# Designing a minibinder against a Paenibacillus zinc ribbon protein

The target is a zinc ribbon domain-containing protein from Paenibacillus thiaminolyticus, and the sequence used may represent just one domain of it.

Target sequence: MDKMKLGLNQVKDKAQQTVEVTRISAQIAGKKKDKTAQLTLLGEMVHEAHVKQELTEQMHHIESLSQAIQRLEGEIAALEKQLRKAKGEKICACGAVITQESRFCNHCGQAMPLEPTEIIPASRSRRDDPVLVVNCPQCGALLNGDLENCVLCGGPVK

The site lies mainly along the target's N-terminal helix, which presents a mix of hydrophobic, polar and basic side chains. The 94-residue binder meets it with helices 1 and 2 and an adjoining loop.

Starting binder: SDYEEIVRMVARRQIDIVNDIIEHFEKATSPDEEREVIDVFIEVVEAFIENELFNYLSDEDRAEILRRLEEVKRTMSKEVALDFARFLLEILQN

Here is the predicted structure of the unmutated complex.
Amino acid sequence: MDKMKLGLNQVKDKAQQTVEVTRISAQIAGKKKDKTAQLTLLGEMVHEAHVKQELTEQMHHIESLSQAIQRLEGEIAALEKQLRKAKGEKICACGAVITQESRFCNHCGQAMPLEPTEIIPASRSRRDDPVLVVNCPQCGALLNGDLENCVLCGGPVK
Amino acid sequence: SDYEEIVRMVARRQIDIVNDIIEHFEKATSPDEEREVIDVFIEVVEAFIENELFNYLSDEDRAEILRRLEEVKRTMSKEVALDFARFLLEILQN
């Protein structure tokens, strides 16, 4: 009785997880499409400004659009974090994606904590700061977005 | 494309879920256990119907899924549910 009921509860959980994973995945795909459209618009704007010799005059529009694209990138990164959580995944320090239940990273062999001890939920007791993660433009390393230089290759992040 | 990858991921997850249901039917030893499996199967199908990608199935497949779901609810029959589960596997694998 208890083993059958436990197994069936896991099946129900998988079904609900699939609905959530699909919803988040669709949101990411939509925002990636939006980002591609904005990048195309930016390229058209820069090309036209160059042809008309108006780059200086148009620089504030170029910068404003680039900042909007950066906001989209942050939104995508936040959704990708939510997706990994919904899948029951975590990120090893080496960058590999592993299951929440793993004791060791299957990519680098580093030990993973299984039971973090938290007395109070940190996200409830402080201001929510979005955690931006970016890829280093030089080497592709996954970095905290507030860094000015990549910790792996030393190149500028921005 | 990214959308095709989402469709494949959902299909694989649904196939695994339906196979888990079939395995639980094989392990069930009493009418009470069979009823529990049928109840969960109904919940699984209802969750799949709510999935955005359900709307990408053909009109024919969507209608057949809804018809078979109502038949399972009406009969609470293991044999009806298993036939439906096999139908779901067929459409998910194509």

All structures here are models, and every gain, loss or tie in affinity is computed rather than measured. Each variant is built on, and compared with, the parent, meaning the best design so far.

## The binder's three helices

The first variant combines D20→N in helix 1 with A47→L in helix 2 and is expected to leave affinity about the same. N20 gives up the aspartate's salt bridge to target K14, while L47 rests against target A15, Q16 and V19, which alanine only grazes. Binder D16 now pairs with that lysine, and binder E43 with target K12, perhaps making up for the lost bridge. Neither substitution is kept.

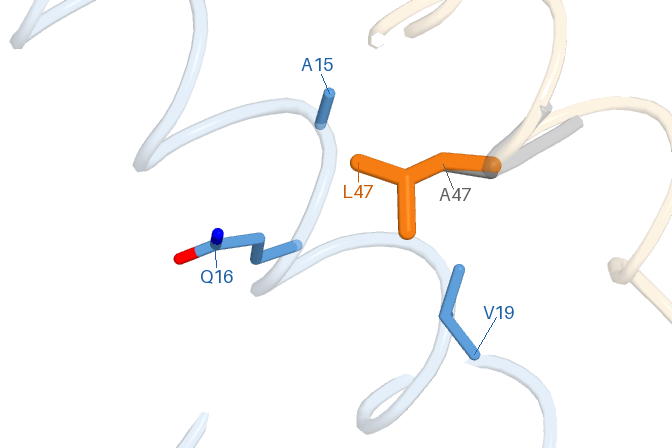
A47→L beside target A15, Q16 and V19, with the old side chain in gray, the new one in orange and target residues in blue. These views use one predicted model apiece and draw its polar contacts as dashes; some don't hold up in repeat predictions, and the text doesn't count them.

V7→A, in helix 1, also has little predicted effect. Neither side chain makes lasting contact with the target, so the parent keeps valine.

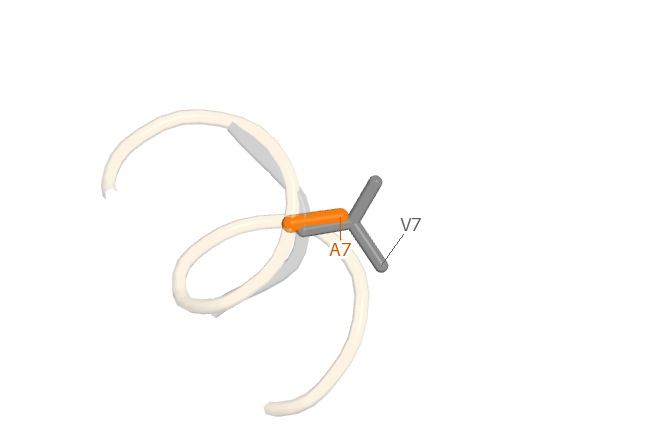
V7→A, with no target residue close enough to be drawn.

Together, V10→T and H24→L in helix 1 are expected to enhance affinity. Threonine is about the size of valine but carries a hydroxyl, turning a nonpolar contact with target T22 into a hydrogen bond. Leucine covers target M4, G7 and L8 as histidine does, and plausibly suits this hydrophobic patch better. Binder D16 also gains a salt bridge to target K14. The benefit cannot be assigned to either substitution alone, and both enter the parent.

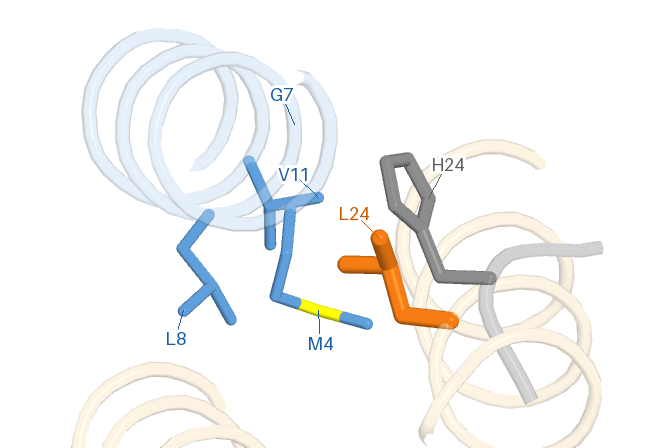
H24→L among target M4, G7, L8 and V11.

L66→K, in helix 3, brings a further predicted enhancement and is carried forward. Neither residue has a steady contact with the target, so direct contacts do not explain the gain. The effect may be indirect, since in the new model binder V44 meets target A15 and binder F48 meets target A15 and T18, while binder N51 loses its packing against target T22.

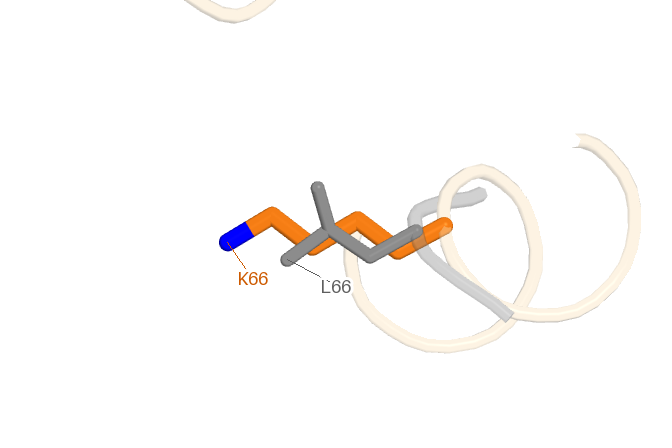
L66→K, with no target residue near enough to show.

## Along helix 1

Pairing I21→L with L24→I is expected to reduce affinity, and the parent stands. L21 still touches target V11, and I24 still covers target M4, G7 and L8, but binder D20 and V40 both lose contact with target V11. Leucine and isoleucine differ only in where they branch, so shape seems to matter here, although either substitution could be responsible.

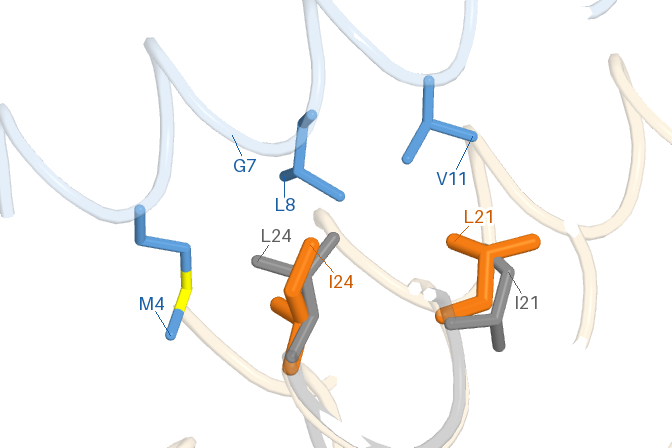
I21→L and L24→I against target M4, G7, L8 and V11.

With Y3→E in helix 1 and D39→E in helix 2, predicted affinity holds steady. E3 forms a salt bridge to target K33, which tyrosine does not engage, and position 39 stays clear of the target. An ion pair at the rim may add little because water already solvates both charges well. The pair is not adopted.

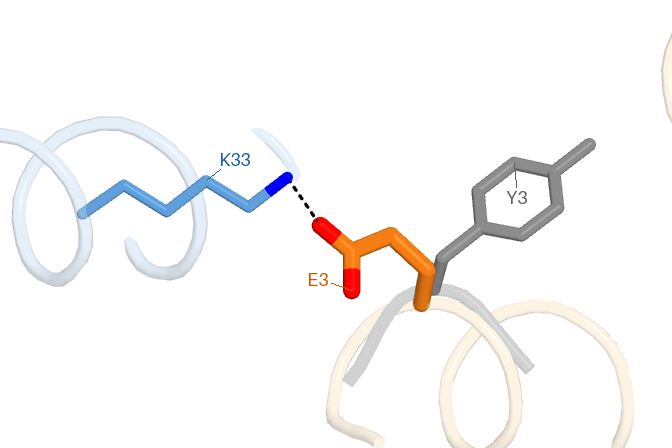
Y3→E next to target K33.

The variant carrying T10→V and L24→F is expected to reduce affinity and is set aside. Valine keeps the packing against target T22 but cannot hydrogen bond to it, and binder N51 takes over that bond. Phenylalanine extends beyond target M4, G7 and L8 to V11, while binder V44 and F48 lose target A15. The missing hydroxyl, the bulkier ring or both could account for the decline.

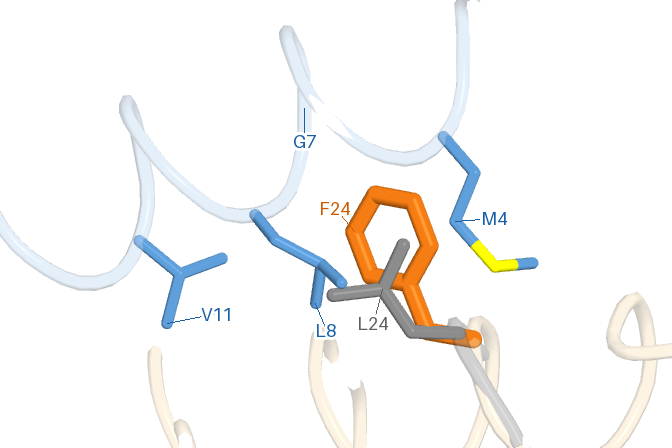
L24→F over target M4, G7, L8 and V11.

For R13→Y, the expected result is a large reduction in affinity. Arginine lies across target T18 and V21 and hydrogen bonds to target Q17, whereas tyrosine retains only the packing. Binder V44 and F48 also lose target A15, and F48 loses target T18. A long, flexible side chain with a polar tip can apparently do both jobs where a rigid ring cannot, so R13 stays.

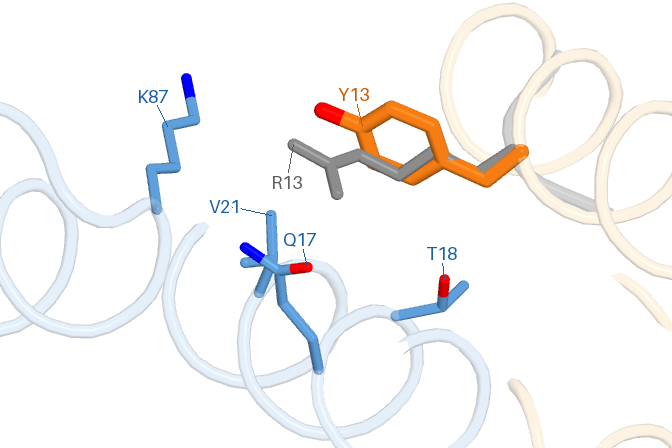
R13→Y with target Q17, T18, V21 and K87.

D20→I is likewise expected to reduce affinity sharply, and aspartate remains. Isoleucine touches target V11 and K14 but cannot form the salt bridge to that lysine. Two further bridges disappear, from binder D16 to target K14 and from binder E43 to target K12. The earlier N20 variant also lacks the bridge from position 20, yet has these other two and is tolerated. The likely cost is therefore the wider disruption of charge pairing when a hydrophobic group sits beside the lysine.

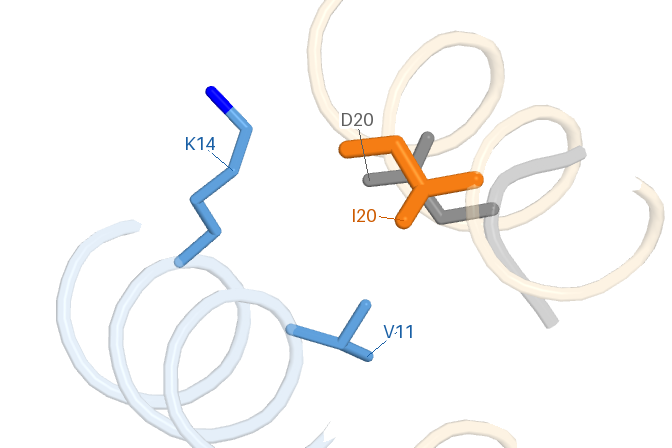
D20→I alongside target V11 and K14.

## Helix 2 and its approach from helix 1

T29→E, in the loop between these helices, combined with V40→L in helix 2, is expected to preserve affinity. Position 29 does not engage the target before or after. L40 meets target L8, V11 and K12, just as valine does. Binder E36 gains a contact with target L8, while binder L24, V37 and E43 lose packing against target M4, L8 and K12, respectively. The parent is unchanged.

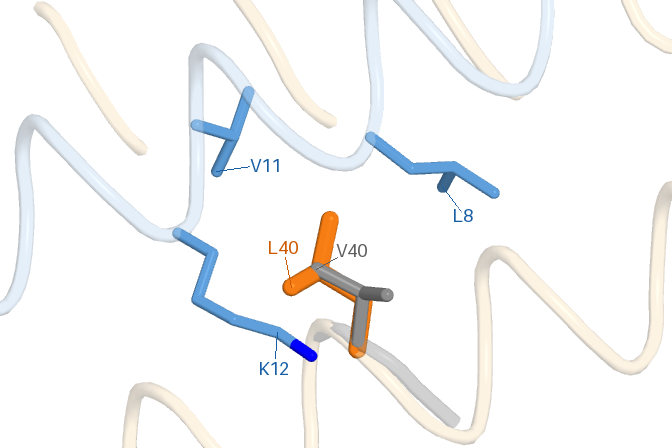
V40→L, from the variant with T29→E, facing target L8, V11 and K12.

On its own, V40→L again leaves predicted affinity level and is not kept. Binder E36 once more reaches target L8, as binder V37 loses it and binder L24 loses target M4. The larger side chain seems to redistribute the packing without improving it.

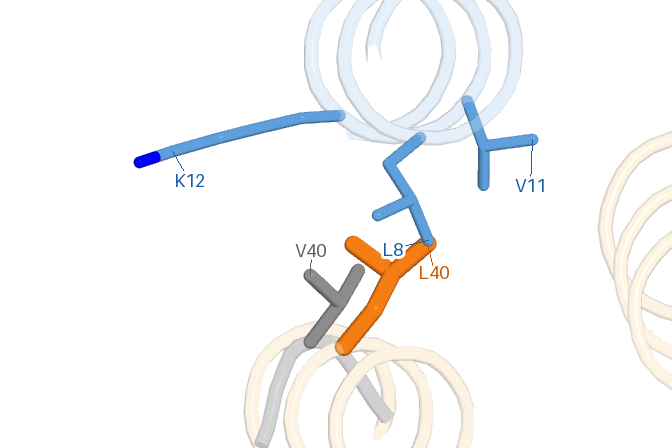
V40→L alone, with target L8, V11 and K12.

Little change is expected from A47→L alone. Alanine just brushes target V19, whereas leucine lies against target A15, Q16 and V19. There is room for the extra bulk, but the added contact brings no evident return, and alanine stays.

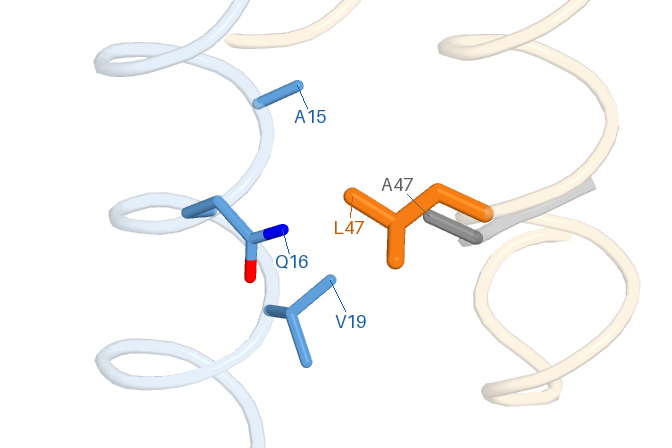
A47→L against target A15, Q16 and V19.

Reversing a charge late in helix 1 with K27→E makes no appreciable difference to predicted affinity. Lysine skims target M4, and glutamate skims target K3 and M4. A potentially repulsive approach between binder E33 and target D2 disappears, without apparent benefit. The parent retains lysine.

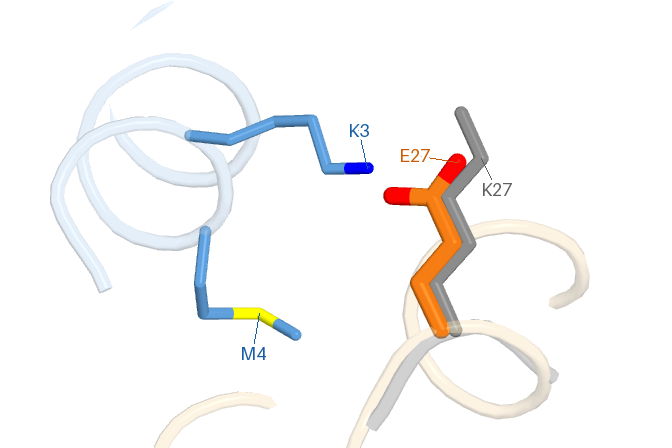
K27→E near target K3 and M4.

When K27→E and V40→L are combined, affinity is again expected to match the parent's, and neither is adopted. E27 only grazes target M4, L40 keeps valine's three partners, and binder E36 replaces V37 against target L8. Two individually neutral substitutions remain neutral together.

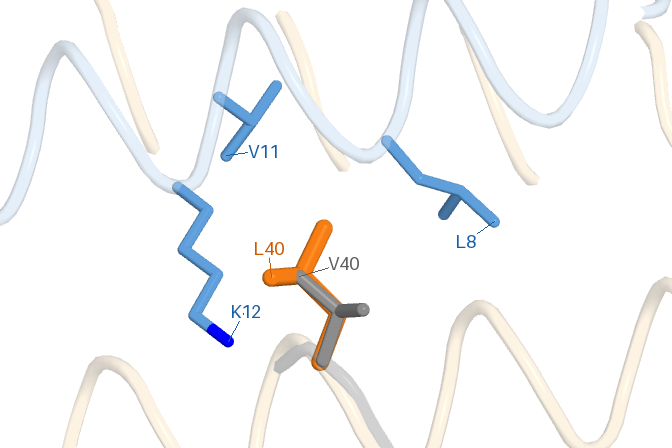
V40→L, from the variant with K27→E, beside target L8, V11 and K12.

## Contacts around target T22 and L8

T10→I is expected to reduce affinity, so threonine stays. Isoleucine touches target T18 as well as T22 but gives up the hydrogen bond to T22, which passes to binder N51. Binder E43 loses its salt bridge to target K12, and binder V44 loses target A15. This single substitution agrees with the two paired changes at position 10 and suggests that a small hydroxyl-bearing residue is worth more here than added hydrophobic surface.

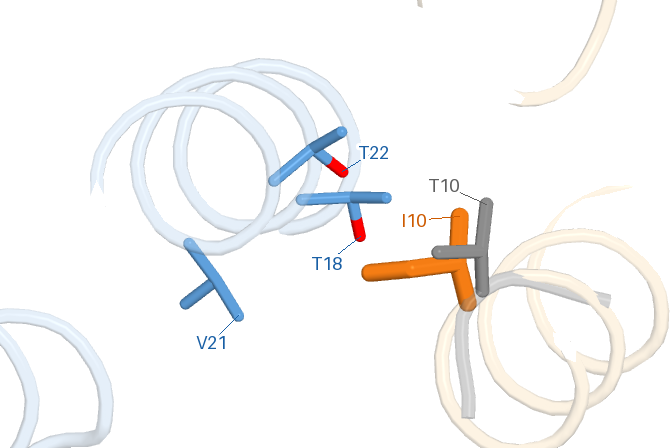
T10→I with target T18, V21 and T22, with the old binder laid onto the new pose.

V40→T with K66→D is expected to leave affinity essentially unchanged and is not carried forward. Threonine, shaped much like valine, maintains the contacts with target L8, V11 and K12, and binder E36 gains one with target L8. D66 remains away from the target. Unless the two effects cancel, the earlier gain at position 66 does not depend on a positive charge.

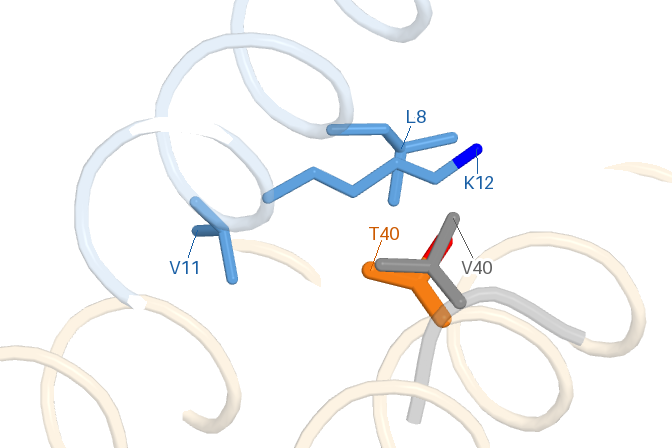
V40→T facing target L8, V11 and K12.

## What the target wants from a binder

The best design carries V10→T, H24→L and L66→K, and its predicted affinity is far higher than that of the starting binder. Its interface is modelled with confidence.

Final binder: SDYEEIVRMTARRQIDIVNDIIELFEKATSPDEEREVIDVFIEVVEAFIENELFNYLSDEDRAEIKRRLEEVKRTMSKEVALDFARFLLEILQN

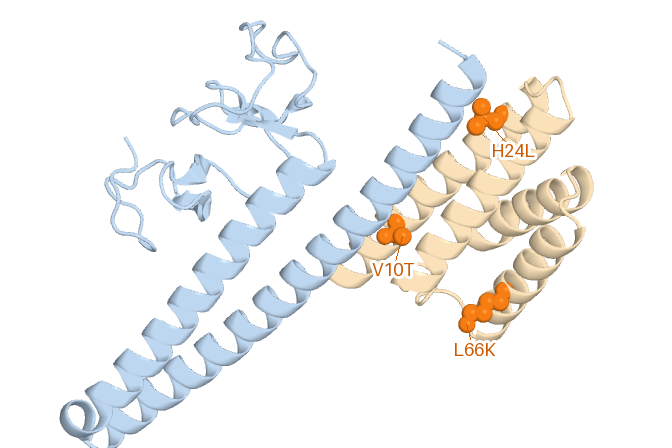
The final complex, with the target in pale blue, the binder in pale orange and side chains that differ from the start as orange spheres.

The predictions favor a hydrophobic strip with specific polar contacts beside it. On binder helix 1, they prefer a small hydroxyl at position 10 for target T22, arginine at 13 for target Q17, T18 and V21, and a polar residue at 20, where aspartate joins binder D16 in pairing with target K14. Aliphatic side chains, with isoleucine at 21 and leucine at 24, suit the patch formed by target M4, G7, L8 and V11.

Binder V37, V44, F48 and L53 continue the modelled packing from target L8 to T22, and binder E36 and E43 pair with target K5 and K12, though none of these positions is tested by substitution. Binder positions 40 and 47 accept larger residues without predicted gain, and the charges tried at the rim add little. Away from the interface, lysine is favored over leucine at position 66, for reasons that remain unclear.

The changes to avoid are tyrosine at binder position 13 and isoleucine at 20, which carry the largest predicted losses, followed by a purely hydrophobic residue at 10 and the exchange of isoleucine and leucine between 21 and 24. Phenylalanine at 24 is also suspect, though it is tested only alongside a change at position 10.